# Designing a minibinder against a Terrabacteria cupin

The target is a cupin from the Terrabacteria group, possibly one domain of a larger protein.

Target sequence: MPPRRPHPGIETRRVDGQGMTLVEYRFDPAARFPVHHHPEEQVSVVTGGSVVFHVDGREVELQAGQMVRVAPHVPHGATAGPAGATMLNVLAPRRRGDVVYD

Starting binder: MPSEKTKRLVELFGRIALGEGGNPSDEELEDLVEALRQELKKVTREELREFVKIVFEGIEDDEETIEFLIEVFTRLAKN

A model of the two together, with the target as the first chain:
């Protein structure tokens, strides 16, 4: 499955499962995913480096092994730390459309 | 026939990703993710292969995707 590049410095790889979508993110240092929203609930787990997550007007820093849940339709975004990051997103139900930027 | 460890991984993942068994609190979800990570550390590569094939039905002939998913869950277990 080929990678996608939705934003500068960000690569994604997507696999759909039964009832959910898994997306692996790879962030270059300081790469930013702008604030957006979507109908799917999201669980994000940082697997390498660090990410500052913007969720509903608040920021939380996640190190490797830490996670955040984003409720349906909640605005969120992410900025990788100075060493970049890897992160897994699990989205339910299976993603059917593009995200909506705020 | 999936092993008991494979069945446990599928159960944990379904509770995390699909809301099986109810809607956990944020603290409960953190505990479920940690439980999944600990179980992932205990499985053989063959059990991990079984797990991804169950969760991502329809990939049984797609070795590249299977290997990618094995790597993904291995990385998740590491931290």
């Amino acid at each position: 499955m080929p990678p996608r590049r939705p934003h500068p410095g960000i690569e994604t790889r997507r696999v759909d499962g039964q009832g959910m979508t898994l997306v692996e993110y790879r962030f270059d240092p300081a790469a930013r995913f702008p604030v957006h929203h979507h109908p799917e609930e999201q669980v994000s787990v940082v697997t390498g480096g660090s990410v500052v997550f913007h969720v509903d007007g608040r920021e939380v820093e996640l190190q490797a092994g830490q996670m955040v849940r984003v409720a349906p339709h909640v605005p969120h975004g992410a900025t990788a730390g100075p060493a970049g990051a890897t992160m897994l997103n699990v989205l339910a139900p299976r993603r059917r459309g593009d995200v909506v930027y705020d | 026939m999936p092993s008991e460890k494979t069945k446990r991984l599928v159960e944990l993942f379904g509770r995390i990703a699909l809301g099986e068994g109810g809607n956990p609190s944020d603290e409960e979800l953190e505990d479920l993710v940690e439980a999944l990570r600990q179980e992932l550390k205990k499985v053989t590569r063959e059990e991990l292969r079984e797990f991804v094939k169950i969760v991502f039905e329809g990939i049984e002939d797609d070795e590249e995707t299977i290997e990618f998913l094995i790597e993904v869950f291995t990385r998740l277990a590491k931290n």

Every structure and outcome below is computed, and none is a laboratory measurement.

## Design 1: E20I+N79T

The binder's E20, in helix 1, has no steady contact, while its terminal N79 hydrogen bonds to the backbone of target T47 and touches A64. What do isoleucine and threonine do here?

Prediction: The pair ranks better and becomes the best design so far. T79 rests against target T47, A64 and G65, and binder R37 gains a hydrogen bond to the G65 backbone. I20 finds no steady partner. Snugger packing at the tail may help, but neither swap is tested alone.

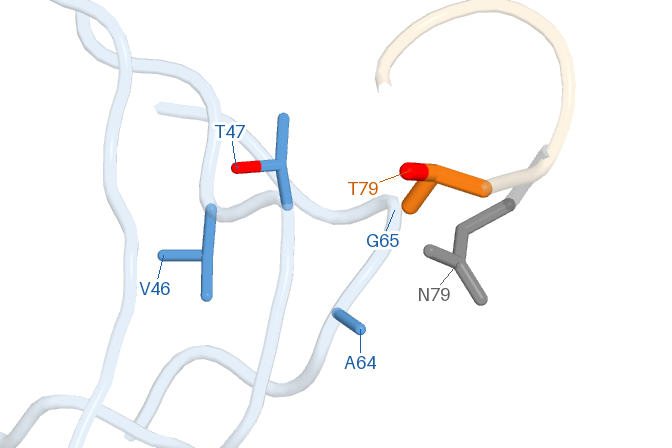
N79T beside target T47, A64 and G65, with the old side chain gray, the new one orange and the target's residues blue. Only one of the repeated predictions is pictured each time, with dashes for its possible hydrogen bonds; the text counts only contacts that most of the models share.

## Design 2: E30W+V72T

Binder E30, in helix 2, lies against target M67, and V72, in helix 4, against target L88. How do a large ring and a small polar side chain fare?

Prediction: The calculation disfavors them. W30 spreads over target M67, V68 and R69, but binder L29 loses M67. T72 still meets L88, where its hydroxyl may be a poor match for a greasy neighbor.

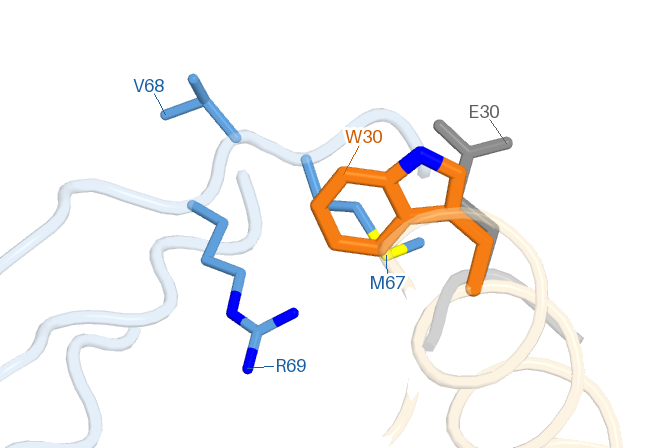
E30W with target M67, V68 and R69.

## Design 3: F13Y+E64M

In helix 1, binder F13 sits on target M20. In helix 4, E64 hydrogen bonds to the backbone of target M1. What happens when one gains a hydroxyl and the other loses its charge?

Prediction: This is expected to be a weaker binder. Y13 keeps M20, while M64 only grazes M1. The missing hydrogen bond could be the cost, as could a hydroxyl in nonpolar surroundings.

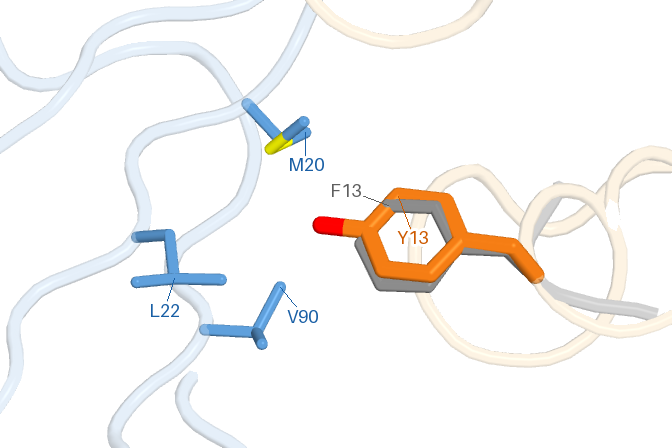
F13Y near target M20, L22 and V90.

## Design 4: N23A+F68I

The binder's loop residue N23 brushes target R69, and F68, in helix 4, covers target M1, R13, V15 and E24. What comes of shrinking both?

Prediction: A large loss. A23 has no steady contact, and I68 keeps only M1 and R13. Binder V55 also loses its backbone hydrogen bond to target Q18. Isoleucine probably cannot span the strand surface as a flat ring does.

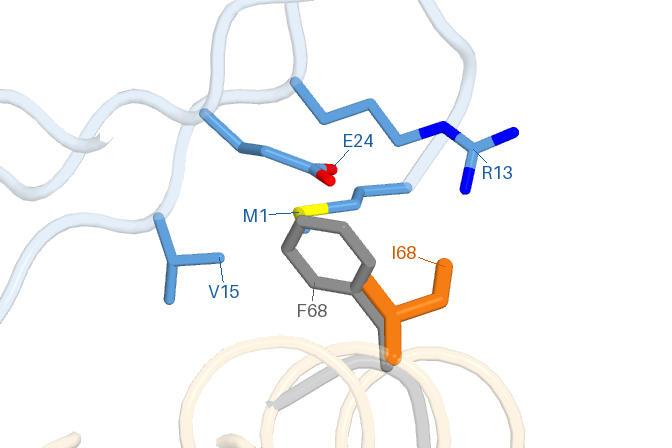
F68I among target M1, R13, V15 and E24.

## Design 5: V72I+L76I

Along helix 4, binder V72 touches target L88 and L76 touches target V45. How does isoleucine suit these sites?

Prediction: The design ranks far worse. I72 now meets target E24 as well as L88, and I76 shifts from V45 to L88. Both remain hydrophobic, so shape is the likelier problem: added bulk at 72, or a branch near the backbone at 76.

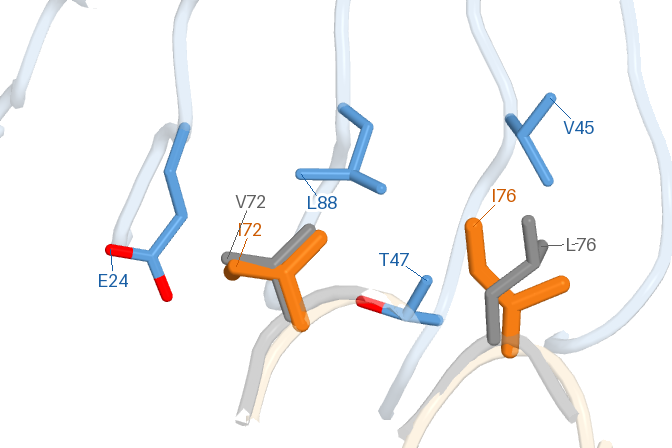
V72I+L76I facing target E24, V45, T47 and L88.

## Design 6: A17I+E57I

Binder A17, in helix 1, lightly touches target M20, V90 and A92, and E57, in a loop, skims target Q18. What does more hydrophobic surface bring?

Prediction: It is predicted to weaken binding sharply. I17 presses on M20, while I57 contacts target G17 and Q18 and forms a backbone hydrogen bond with D16. Binder I20 gains contacts, but L18 loses its own. Helix 1 may be shifting, though the contacts do not explain so large a drop.

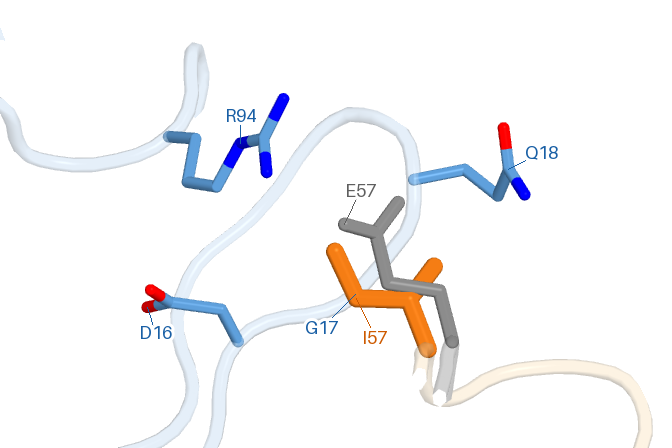
E57I beside target D16, G17, Q18 and R94.

## Design 7: V55F+R75S

Binder V55, in helix 3, shares a backbone hydrogen bond with target Q18. R75, in helix 4, forms a salt bridge with target E24 and touches T47, but lies near the like-charged R26. What follows from enlarging one and shortening the other?

Prediction: The ranking is about level, and the swaps are not kept. F55 retains the backbone bond and adds target M20, while S75 loses contact. The new packing may offset the loss, or nearby R26 may limit what the salt bridge is worth.

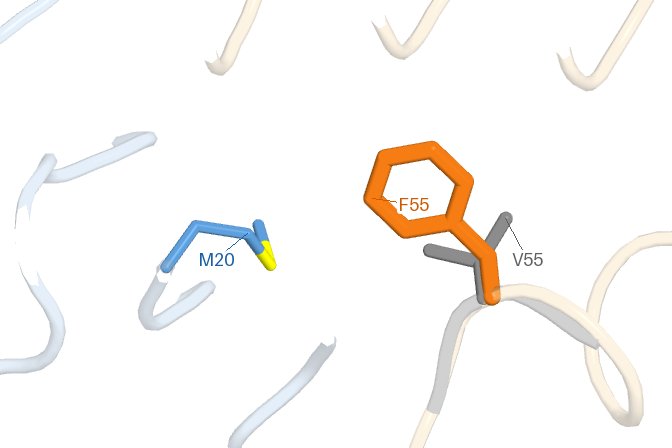
V55F next to target M20.

## Design 8: E57Y+E64K

Binder E57 skims target Q18, and E64 bonds to the backbone of target M1. How do tyrosine and lysine compare with these glutamates?

Prediction: The pair is disfavored. Y57 and K64 only brush those partners, and binder V55 loses its bond to Q18. Like methionine earlier, lysine cannot accept a hydrogen bond as glutamate does, which may contribute.

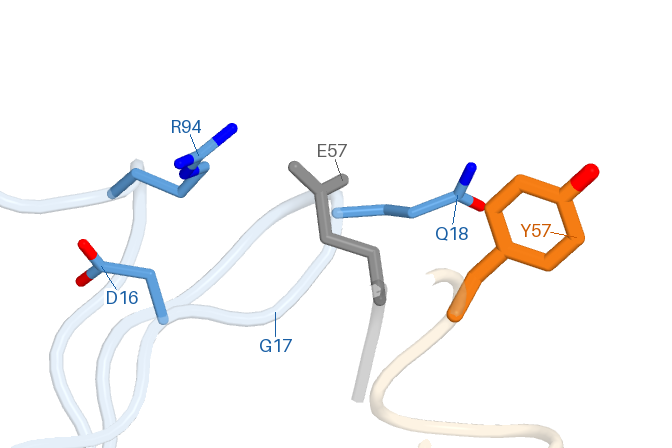
E57Y near target D16, G17, Q18 and R94.

## Design 9: S25T+L48I

The binder's loop residue S25 grazes target R69, and L48, in helix 3, has no steady target contact. Do two conservative swaps matter?

Prediction: The calculation sees little difference, so the best design so far stands. T25 still grazes R69 and I48 remains off the interface, which probably explains the tie.

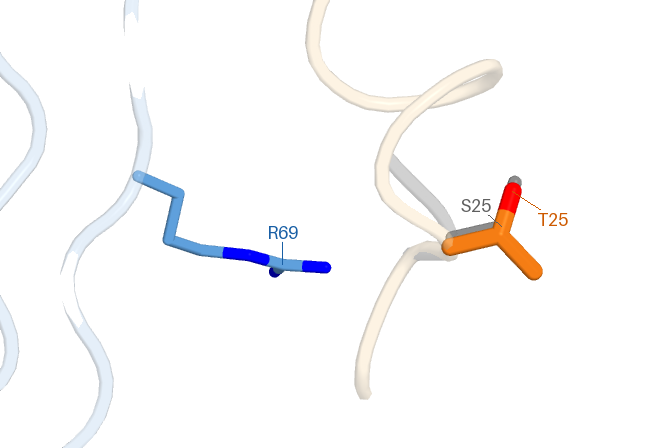
S25T beside target R69.

## Design 10: F73Y+L76R

In helix 4, binder F73 rests on target L22 and L76 on target V45. What is the effect of a hydroxyl and a positive charge?

Prediction: A steep loss, with no reliable placement of the binder on the target. New contacts therefore cannot be read. Polar groups plausibly sit badly against these hydrophobic strand residues.

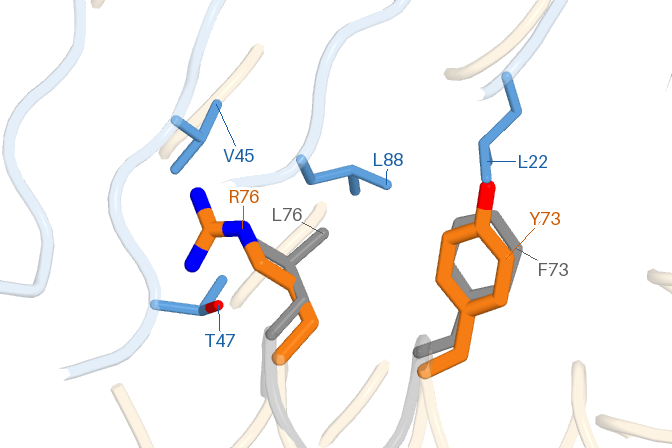
F73Y+L76R laid onto the earlier design's pose, with target L22, V45, T47 and L88.

## Design 11: P24A+V72A

The backbone of binder P24, in a loop, hydrogen bonds to target R69, and V72 contacts target L88. What does alanine do at both?

Prediction: The calculation favors it, making this the best design so far. A24 keeps the bond, and A72 only lightly touches target E24 and L88. In helix 1, binder G19 gains a backbone bond to R69, A17 meets target M20 and I20 meets E41. Binder L18 loses its contacts, and L29 loses target V43. A freer loop or less bulk at 72 may let the binder settle differently.

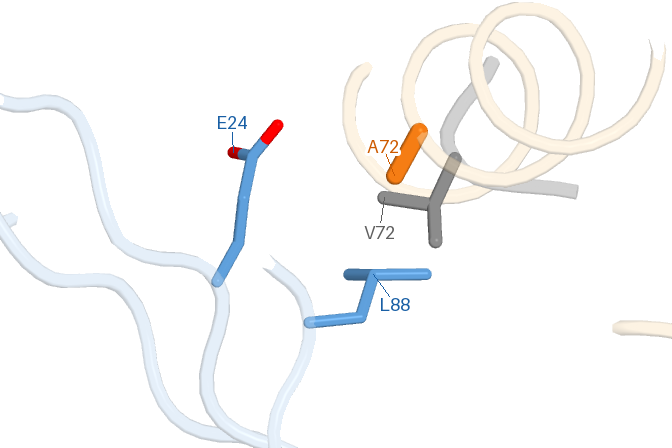
V72A opposite target E24 and L88.

## Design 12: V55I+F56M

In the new best design, binder V55 skims target G17, Q18 and M20, while the loop residue F56 lies across V15, M20 and L22. How do other hydrophobic side chains compare?

Prediction: A much weaker binder is expected. I55 and M56 keep the same partners, so contacts alone do not explain it. Flexible methionine may fill this patch less well than a rigid ring.

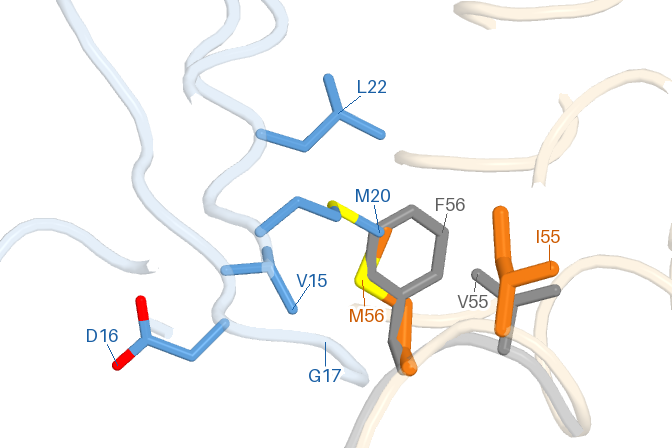
V55I+F56M with target V15, D16, G17, M20 and L22.

## Design 13: F13P+F73W

Binder F13 now touches target M20 and V90, and F73 touches L22. What happens with proline and tryptophan?

Prediction: The pair ranks far worse. P13 keeps M20 but loses V90, and W73 stays on L22. Proline probably disturbs helix 1, since it lacks the backbone NH that a helix uses, and tryptophan may be too bulky.

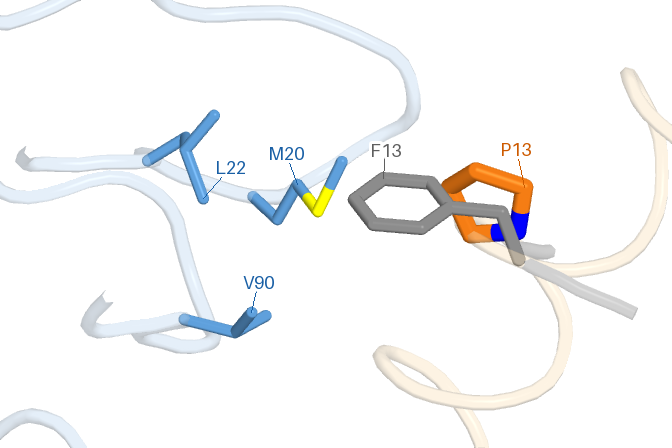
F13P by target M20, L22 and V90.

## Design 14: F56Y+D62G

Binder F56 covers target V15, M20 and L22, and D62, also in a loop, hydrogen bonds to the backbone of target M1. How do tyrosine and glycine fare?

Prediction: They are strongly disfavored. Y56 adds target G17, and G62 loses contact. Binder E57 loses G17, its backbone bond with target D16 and its salt bridge with R94. The added hydroxyl or glycine's flexibility may displace the loop.

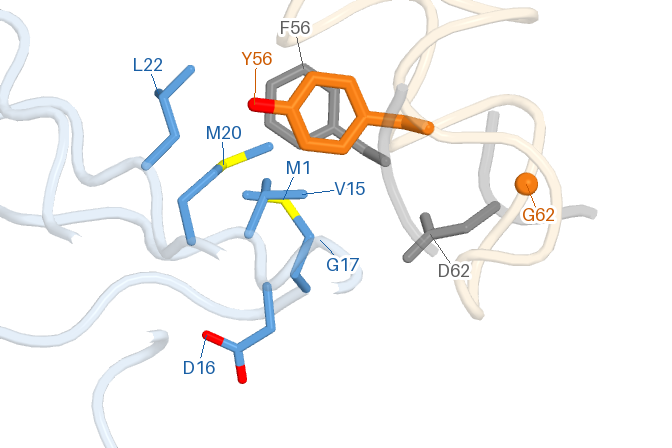
F56Y+D62G with target M1, V15, D16, G17, M20 and L22.

## Design 15: F68Y+L69M

In helix 4, binder F68 contacts target R13, V15 and E24, and L69 contacts V15. What do tyrosine and methionine change?

Prediction: The ranking hardly moves, and neither swap is carried forward. Y68 keeps only R13, while M69 reaches target R13, V15 and L22. Methionine may make up for the coverage the ring gives away.

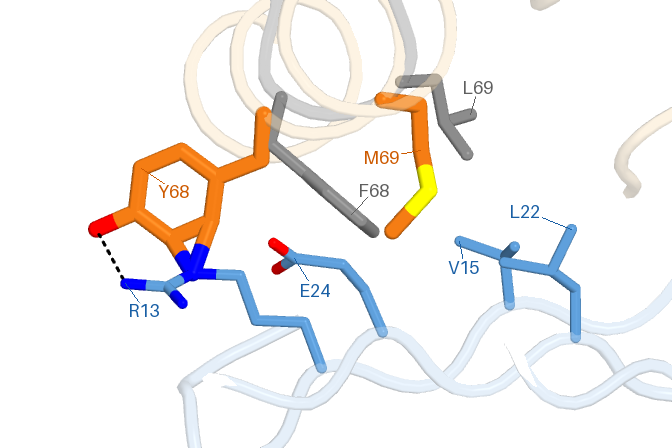
F68Y+L69M against target R13, V15, L22 and E24.

## Design 16: A24R+L76Y

Binder A24 bonds through its backbone to target R69, and L76 now leans on target T47. What do larger side chains do here?

Prediction: Binding is predicted to weaken greatly. R24 puts a positive charge near R69, and the backbone bonds to R69 from binder positions 24 and 19 both disappear. Y76 touches target V45 and T47. Repulsion is a plausible cause, though every replacement of L76 has also accompanied a large loss.

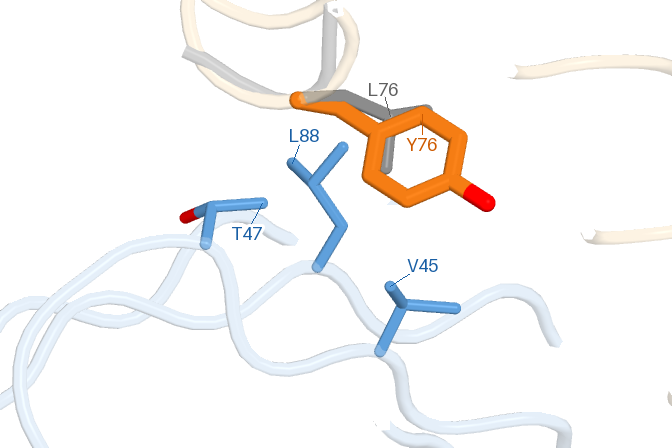
L76Y near target V45, T47 and L88.

## Design 17: E30L+E57F

Binder E30 lies against target M67. E57 touches target G17, hydrogen bonds to the backbones of D16 and Q18, and forms a salt bridge with R94. What if both become hydrophobic?

Prediction: A large loss. L30 keeps M67, but F57 retains only the backbone bond with D16. Losing the glutamate's polar contacts probably contributes.

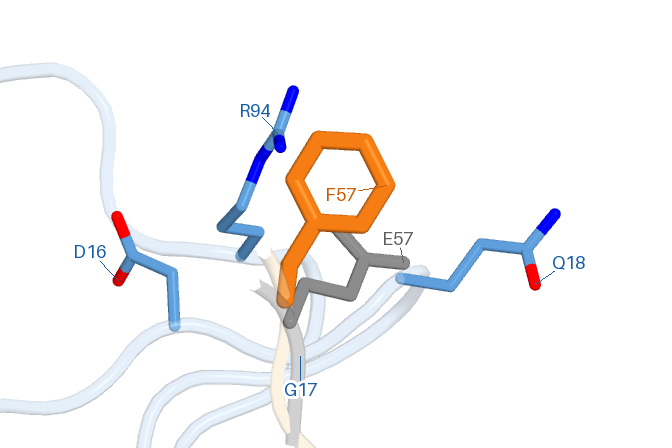
E57F beside target D16, G17, Q18 and R94.

## The best design overall

Design 11, carrying E20I+P24A+V72A+N79T, ranks better than the start and has a confidently predicted interface.

Final binder: MPSEKTKRLVELFGRIALGIGGNASDEELEDLVEALRQELKKVTREELREFVKIVFEGIEDDEETIEFLIEAFTRLAKT

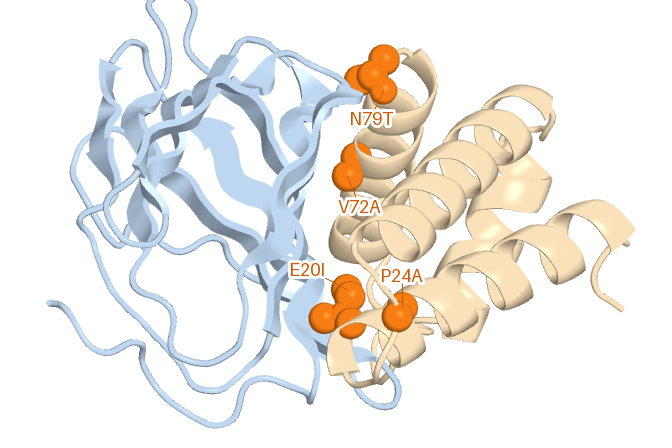
The final complex, with the target pale blue, the binder pale orange and side chains that differ from the start as orange spheres.

## What this target wants from a binder

The predictions favor close hydrophobic packing on the target's strands. Binder F13, F56 and F73 cover target V15, M20, L22 and V90, with A17 and L69 alongside, while I20 lies over target E41, V43, V90 and A92. Phenylalanine is favored at 13, 56 and 73, and position 68 seems to need an aromatic ring against target R13. Further along, the preferred combination is a small alanine at 72, leucine at 76 and threonine at 79, the last two meeting target T47.

Around this core, the modelled interface relies on acidic residues and backbone bonds. Binder D26 pairs with target R69, E57 with R94 and E64 with R13, while D62 bonds to the M1 backbone. The backbones of binder G19 and A24 also hold R69, and E30 and V33 cover target M67.

The predictions disfavor positive charge near target R69, polar groups on the hydrophobic patch, proline within helix 1, extra bulk at binder 17 or 72, and replacing the glutamates at 30, 57 or 64. Because every swap came with a partner, these preferences are inferences from pairs.